# Tuning a nanobody against a heptose phosphate adenylyltransferase

The target was bacterial D-glycero-beta-D-manno-heptose 1-phosphate adenylyltransferase, an enzyme that helps make a sugar building block of lipopolysaccharide.

Target sequence: MKIRESSPALRDELSQRPAEKIVFTNGVFDLLHPGHIQLLQYAREQGDILVVGVNDDASVRRLKGEKRPLFPLNERMEILAALECVDFVVPFSEDTPLQLIQALGNIDVLVKGGDYAPGQVVGRQEVEGRGGKLCLFKLAEKYSTSALIDKIVKNF

Starting nanobody: QVQLVESGGGLVQTGDSLRLSCAASGRTFFIVLMGWFRQAPGKERELVAAILWSSGLTYYADFAKGRFTISRDNAKNMLYLRMSSLKPEDTAVYYCAAKVWDIRGNTLSFKIYWGQGTQVTVSS

The two are predicted to dock like this:
């Protein structure tokens, strides 16, 4: 139920909830660490429904290289769907979430982790142009997935 | 919950080739990597080769480079080790291992599952 494809049906379902604020965030979410959990909980606190966009495997390989993803898309989505703070998990195949943001249509809050400048956030104009807002959350970078992979292999 | 069963061990002569197989079953979600280890009598267990389960990227011990090839078949949950140009010093019990993310531990918590081992003996 939480795991959904981007579709007109999902767009319609979200549009039928005008009293509920819809929050969107996105990421790879390959190996969850406390920084991811803090981001997702923060995002949920900005509204009533949290939609999480997740890069598919090919997108991750293009963006992160041949070591990634550690887990295939179906497993990454299963982990996210088990989180109390996550309401929908939606995969996307593009390098950015822009097309998914456009397809969902009615996003009230866009949340991005990390040290982005507001002008660097993909989807900002789409969300703000429809009356929504951008929230930035500082993600703890000490939980780097690359450093974790090296450690995982070394401690094998 | 991951069960690992090795096969393909045996007695061979110096210079022979041998292929080890490992079947993974049970709860095979969240496998980060799998690998082969070996232990000769009186020695510590040592890594032979490892493979990142999803991407297929491989790692080899120095003694294995050029002689051994690790591979996997995700659809069948099978891990393989092809060993060629075998030497008496390759004589050992070979173990299949899987490193699995332990969701209950939440972060950086992993559990290693081991097979029972398969004996490889290389005669002079």
């Amino acid at each position: 139920m939480k795991i959904r494809e981007s579709s007109p049906a999902l767009r319609d379902e979200l549009s039928q909830r005008p009293a509920e604020k819809i929050v969107f965030t996105n990421g790879v979410f390959d190996l969850l660490h406390p920084g991811h959990i803090q981001l997702l909980q923060y995002a949920r606190e900005q509204g009533d429904i949290l939609v999480v966009g997740v890069n598919d495997d090919a997108s991750v390989r293009r963006l992160k290289g041949e070591k990634r993803p550690l887990f295939p898309l179906n497993e990454r989505m299963e982990i996210l769907a088990a989180l109390e703070c996550v309401d929908f998990v939606v995969p996307f195949s593009e390098d950015t979430p822009l097309q998914l943001i456009q397809a969902l249509g009615n996003i009230d809050v866009l949340v991005k982790g990390g040290d982005y400048a507001p002008g660097q956030v993909v989807g900002r104009q789409e969300v703000e142009g429809r009356g929504g807002k951008l929230c930035l959350f500082k993600l703890a970078e000490k939980y780097s997935t690359s450093a974790l992979i090296d450690k995982i292999v070394k401690n094998f | 919950q991951v069960q690992l069963v090795e096969s393909g061990g045996g007695l061979v002569q110096t210079g022979d080739s041998l292929r080890l197989s490992c079947a993974a079953s049970g709860r095979t979600f969240f496998i980060v990597l799998m690998g082969w280890f070996r232990q000769a009598p009186g020695k510590e267990r040592e890594l032979v080769a490892a493979i990142l389960w999803s991407s297929g990227l491989t790692y080899y011990a120095d003694f294995a480079k050029g002689r051994f090839t690790i591979s996997r078949d995700n659809a069948k949950n099978m891990l393989y080790l092809r060993m060629s140009s075998l030497k008496p010093e390759d004589t050992a019990v070979y173990y299949c291992a899987a490193k699995v993310w332990d969701i209950r531990g939440n972060t950086l918590s992993f559990k290693i599952y081991w097979g029972q081992g398969t004996q490889v003996t290389v005669s002079s």

The site combined helices and loops around the target's Leu31 to Gln41, Leu70 to Cys85, and C-terminal Ile149 to Phe156. Numbering runs sequentially along each chain and follows no antibody scheme.

All structures and binding outcomes here were computed, and none came from an assay. Each design was made from, and compared with, the best one so far, called the template.

## 1. Binder positions 33 and 54

This design had arginine in place of Leu33 (CDR1) and alanine in place of Ser54 (CDR2). The leucine had rested on the target's Val153 and Phe156, and the serine had hydrogen-bonded to its Pro69 backbone. The predicted effect on the binder's hold: far looser.

No reliable pose emerged. A charge against hydrophobic residues and a lost hydrogen bond were both plausible causes.

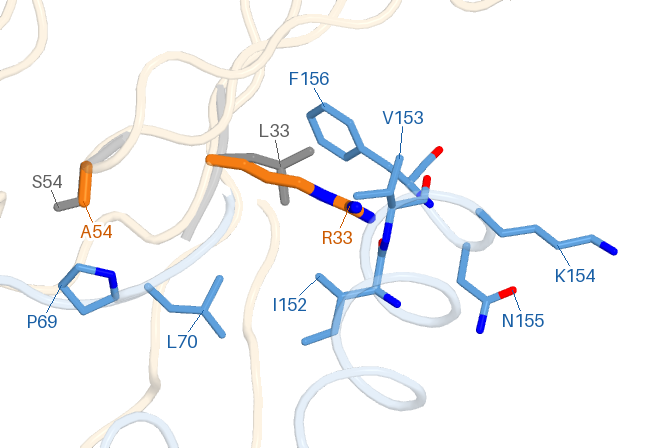
Arg33 and Ala54 overlaid on the template's pose near target Pro69, Val153 and Phe156, with old side chains gray, new ones orange and target residues blue. Here and below, any dashes link polar atoms that lie close in one sampled model; a bond that most other predictions lack is treated as absent in the text.

## 2. Binder position 101

Phenylalanine went in place of CDR3's Trp101, which had lain against the target's Leu31, Leu32, Phe71 and Ile79. One would expect this variant to bind about as tightly as the template, which was retained.

The smaller ring kept those neighbors except Leu32, suggesting that tryptophan's full bulk was unnecessary.

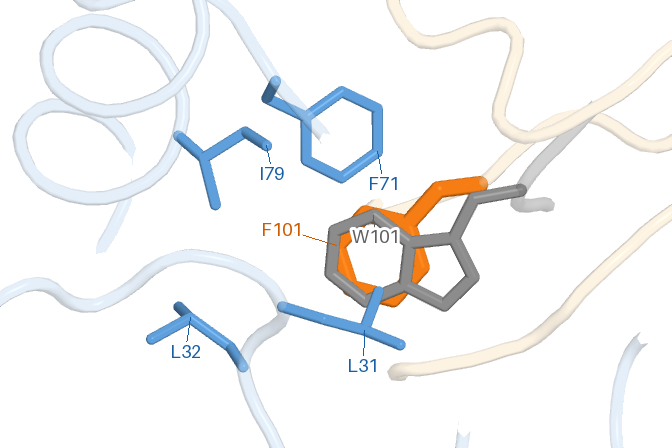
Phenylalanine in place of Trp101, with target Leu31, Leu32, Phe71 and Ile79.

## 3. Binder position 33

The only substitution was glutamate in place of Leu33, the neighbor of target Val153 and Phe156. Our model estimated that it greatly diminished binding.

The binder found no dependable pose. Burying a carboxylate against nonpolar side chains costs it its water, which probably explained the result.

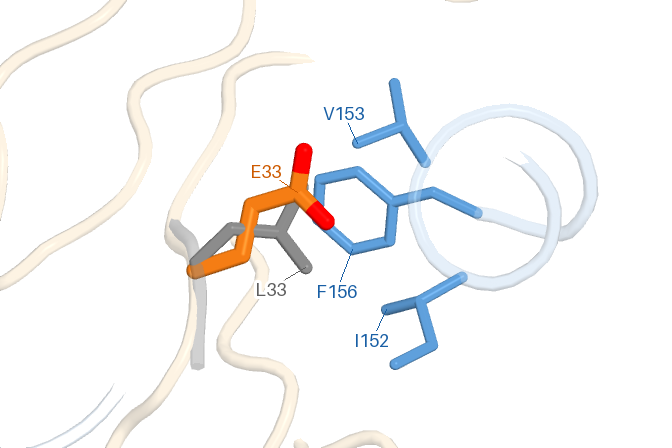
Glu33 overlaid on the template's pose, with target Ile152, Val153 and Phe156.

## 4. Binder positions 30 and 33

This design combined tyrosine in place of Phe30 with serine in place of Leu33. Phe30 had touched the target's Phe71, Glu75 and Ile79, its backbone hydrogen-bonding to Glu75, while Leu33 had covered Val153 and Phe156. So, variant versus template: the variant was predicted to bind far more weakly.

Its placement was uncertain. A small, polar serine could have accounted for that, so tyrosine's own effect remained unknown.

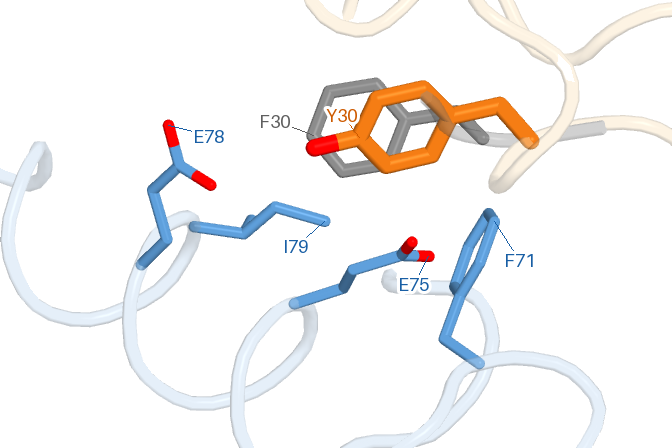
Tyrosine in place of Phe30, with target Phe71, Glu75, Glu78 and Ile79.

## 5. Binder position 30

Aspartate went in place of Phe30, whose ring had sat against target Phe71, Glu75 and Ile79. With it, the binder was predicted to underperform the template badly.

No trustworthy pose resulted. Aspartate presumably gave up hydrophobic contact while bringing a negative charge near the target's Glu75.

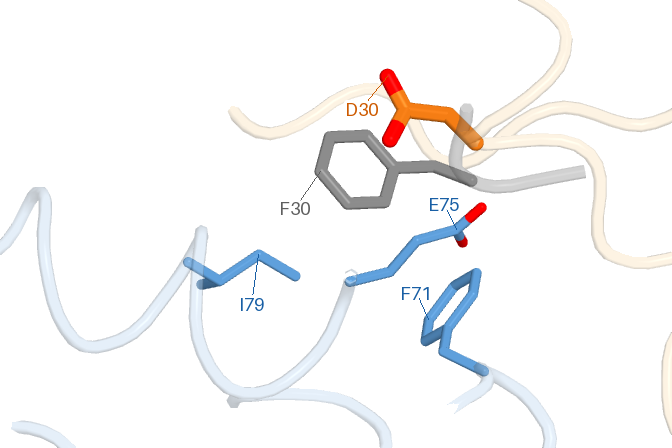
Asp30 overlaid on the template's pose, with target Phe71, Glu75 and Ile79.

## 6. Binder position 101

The change was tyrosine in place of Trp101, which had contacted target Leu31, Leu32, Phe71 and Ile79. The computed effect on the binder's hold: tighter. This became the template.

Tyr101 leaned on Leu32 and Ile79 and hydrogen-bonded to the Leu32 backbone. The pose shifted, moving the binder's Phe30 from target Glu75 to Glu78 and Ala82, and bringing its Leu33 against target Ile152. Since phenylalanine had made little difference, the hydroxyl was the likely advantage.

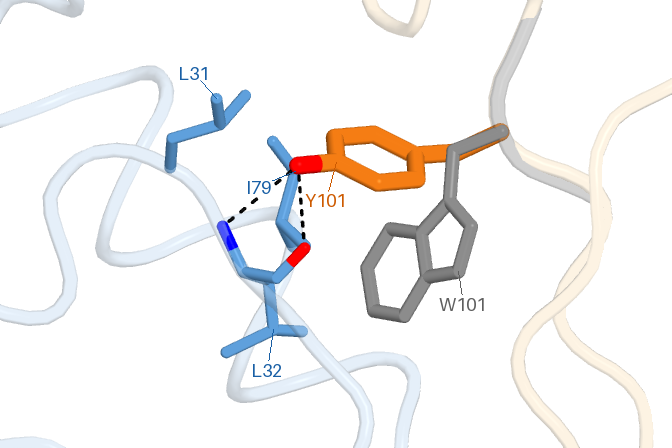
Tyrosine in place of Trp101, with the old binder overlaid on the new pose, beside target Leu31, Leu32 and Ile79.

## 7. Binder positions 55 and 110

Alanine went in place of Ser55, which touched target Leu70, and tyrosine in place of Phe110, which touched target Ile152. One would expect this variant to bind more tightly than the template, and both substitutions were carried forward.

Each residue kept its partner, so the contacts did not explain the gain. Alanine may have suited the nonpolar Leu70 better, but neither substitution was tried alone.

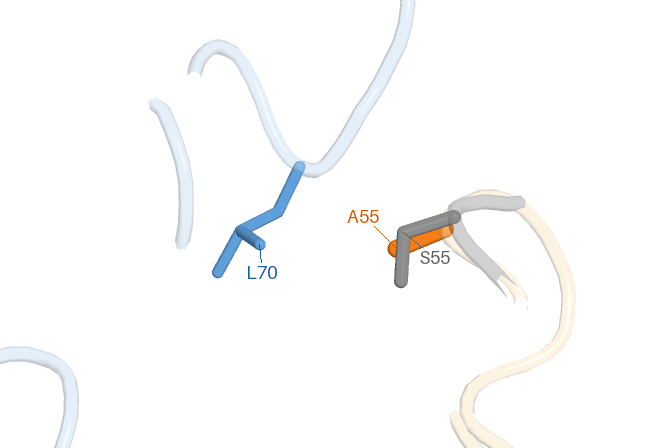
Alanine in place of Ser55, with target Leu70.

## 8. Binder positions 32 and 106

This design had threonine in place of Val32, a neighbor of target Phe71, and phenylalanine in place of Asn106. The asparagine had touched the target's Gln41, Glu84 and Cys85, hydrogen-bonding to the backbone of the last two. Our model estimated that the pair sharply diminished binding.

Thr32 met Leu70 and Phe71, while Phe106 turned to Ile37 and Leu83. Losing the asparagine's hydrogen bonds was a likely cost, though threonine may have contributed.

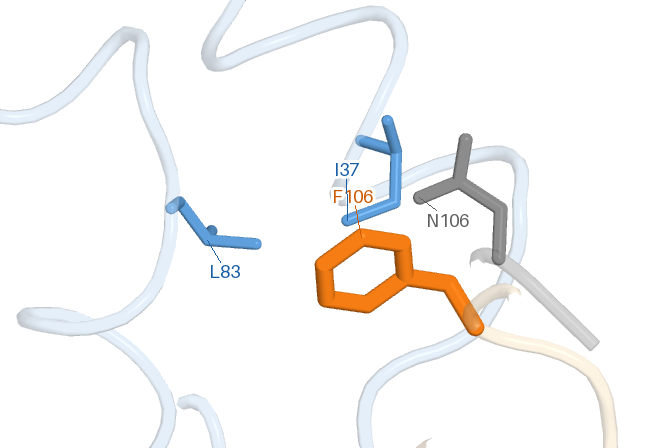
Phenylalanine in place of Asn106, with the old binder overlaid on the new pose, beside target Ile37 and Leu83.

## 9. Binder position 32

Methionine went in place of Val32, which had rested on target Phe71. Set against the template, the variant was predicted to bind more weakly.

Met32 left Phe71 for the target's Ile152. A compact side chain apparently fitted here better than a long, flexible one.

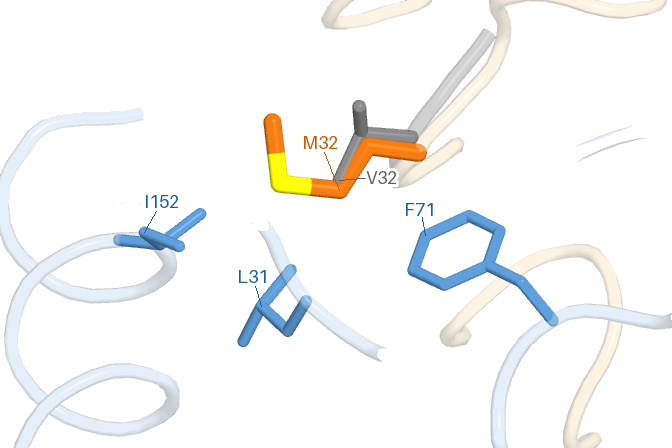
Methionine in place of Val32, with target Leu31, Phe71 and Ile152.

## 10. Binder position 33

Glutamine went in place of Leu33, by now nestled among target Ile152, Val153 and Phe156. With it, the binder was predicted to fall far short of the template.

Gln33 hydrogen-bonded to the Ile152 backbone but lost Val153, and the binder's Lys99 lost its own bond to that backbone. Even an uncharged polar group seemed a poor trade for leucine, consistent with the arginine, glutamate and serine designs.

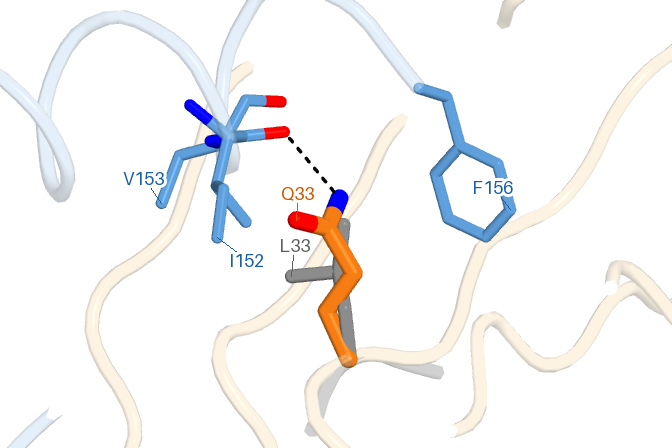
Glutamine in place of Leu33, with target Ile152, Val153 and Phe156.

## 11. Binder position 112

The change was phenylalanine in place of CDR3's Ile112, which had touched target Phe156. The predicted effect on the binder's grip: much looser.

The ring still met Phe156, but the binder's Lys99 lost contact with target Ile152 and its hydrogen bond to the Asn155 backbone. The larger side chain may have crowded the lysine.

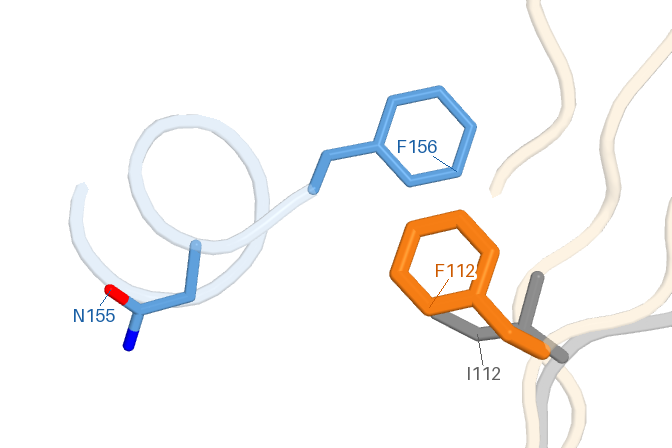
Phenylalanine in place of Ile112, with target Asn155 and Phe156.

## 12. Binder position 57

Isoleucine went in place of CDR2's Leu57, which only grazed target Leu70. One would expect binding about as tight as the template's, and leucine stayed.

Isoleucine was just as peripheral, so its different branching probably mattered little.

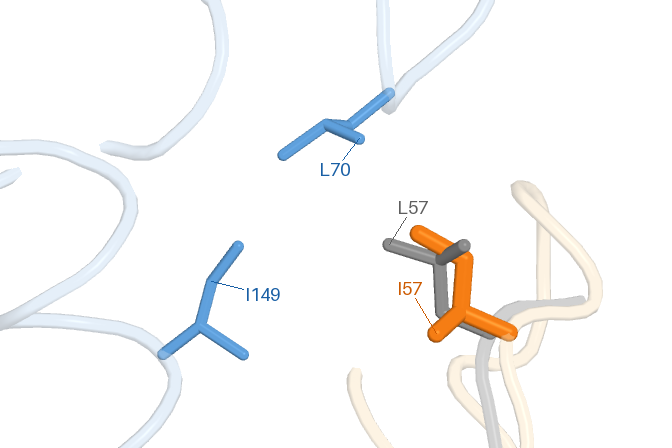
Isoleucine in place of Leu57, with target Leu70 and Ile149.

## 13. Binder positions 103 and 110

This design had valine in place of Ile103, which had lain on target Ile79, Ala82 and Leu83, and lysine in place of Tyr110, which had touched target Ile152. Our model estimated that together they diminished binding.

The pose moved, with Val103 only brushing Glu78 and Lys110 finding no stable partner. Both gave up hydrophobic contact, so either could have been responsible.

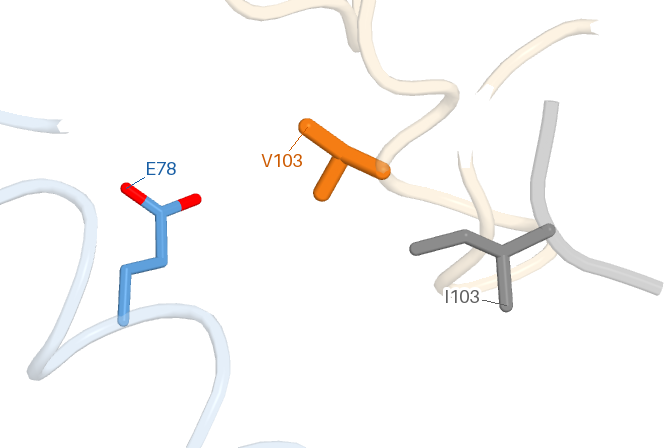
Valine in place of Ile103, with the old binder overlaid on the new pose, beside target Glu78.

## 14. Binder position 35

Arginine went in place of Gly35, which had scarcely reached target Phe156. So, compared with the template, the variant was predicted to bind far more weakly.

Arg35 hydrogen-bonded to the target's Asn155 backbone, but the binder's Leu33 and Ala50 both came away from Phe156. Glycine had probably been leaving room for that ring.

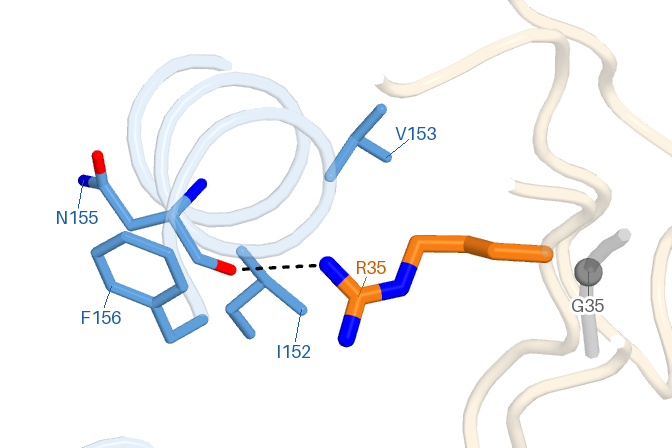
Arginine in place of Gly35, with target Ile152, Val153, Asn155 and Phe156.

## 15. Binder position 105

Tyrosine went in place of CDR3's Gly105, which had made a backbone-to-backbone hydrogen bond with target Glu84. With it, the binder was predicted to do much worse than the template.

Tyr105 made no lasting contact, and the binder's nearby Ile103 lost target Leu83. The loop may have needed glycine's small size or backbone freedom to lie close.

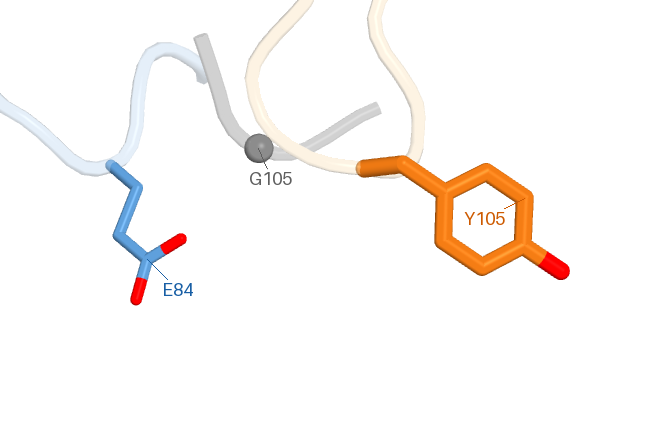
Tyrosine in place of Gly105, with target Glu84.

## 16. Binder position 29

The change was serine in place of CDR1's Phe29, which had leaned on target Glu78. The modelled effect on the binder's hold: tighter. This became the template.

Ser29 hydrogen-bonded to Glu78. A hydroxyl probably suited the carboxylate better than a nonpolar ring had.

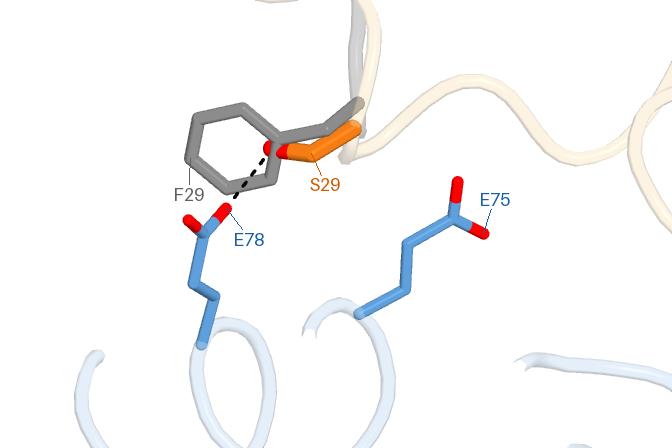
Serine in place of Phe29, with target Glu75 and Glu78.

## 17. Binder position 112

Histidine went in place of Ile112, the neighbor of target Phe156. One would expect this variant to bind about as tightly as the template, so isoleucine stayed.

His112 kept that contact without evident disturbance to the binder's Lys99. Its ring is smaller than phenylalanine's, suggesting that size mattered more here than polarity.

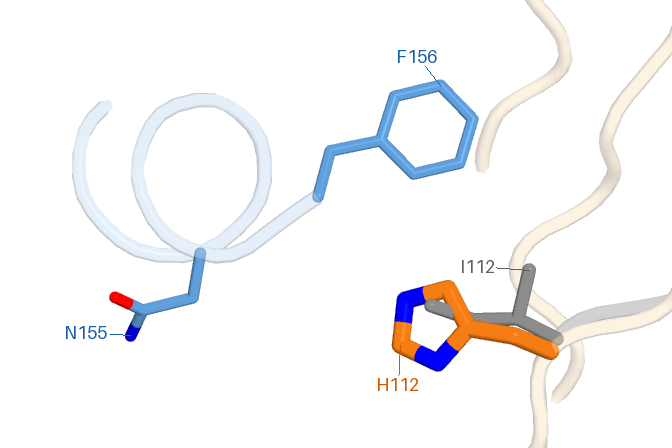
Histidine in place of Ile112, with target Asn155 and Phe156.

## 18. Binder position 30

Glycine went in place of Phe30, which had covered target Glu78, Ile79 and Ala82. Our model estimated that this diminished binding.

Gly30 hardly reached Ile79, and the binder's Tyr101 lost target Phe71, although its Ser54 gained that contact. As with aspartate, removing the ring probably left a hydrophobic patch uncovered.

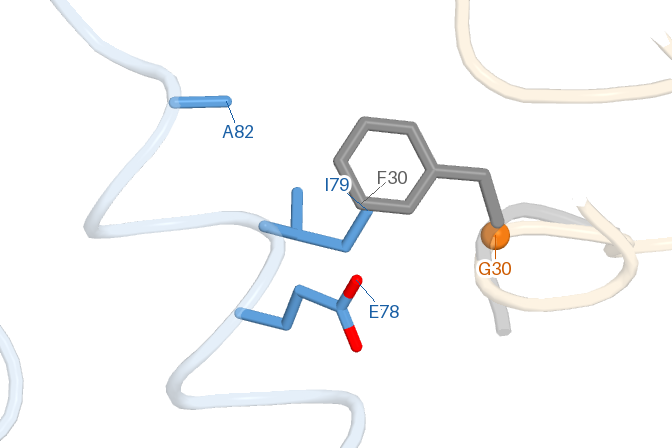
Glycine in place of Phe30, with target Glu78, Ile79 and Ala82.

## What this target wants from a binder

Design 16 was the best overall, with a confidently modelled interface and far better predicted binding than the start. It carried serine in place of Phe29, alanine in place of Ser55, tyrosine in place of Trp101 and tyrosine in place of Phe110.

Final sequence: QVQLVESGGGLVQTGDSLRLSCAASGRTSFIVLMGWFRQAPGKERELVAAILWSAGLTYYADFAKGRFTISRDNAKNMLYLRMSSLKPEDTAVYYCAAKVYDIRGNTLSYKIYWGQGTQVTVSS

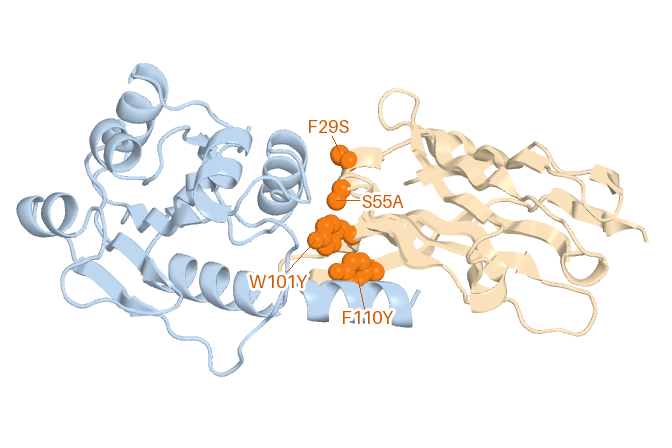
The final complex, with the target pale blue, the binder pale orange and side chains that differ from the start as orange spheres.

The predictions favored a snug, nonpolar cradle for the target's Ile152, Val153 and Phe156. On the binder, that meant leucine at 33, glycine at 35 and a modest side chain at 112, with Lys99 free to bond to the target's backbone. Across the target's Phe71, Ile79 and Ala82, they favored keeping the binder's aromatic Phe30, compact Val32 and, less certainly, Ile103.

Polar groups were favored where they had a suitable partner: binder Tyr101 with the target's Leu32 backbone, Ser29 with Glu78, and Gly105 and Asn106 with the backbone around Glu84. Ala55 and Tyr110 were supported only as a pair.

The predictions argued against polar or charged residues at binder position 33, removing the ring at 30, and bulky residues at 35, 105 or 112. A new hydrogen bond did not pay when it displaced hydrophobic packing around the target's C-terminus.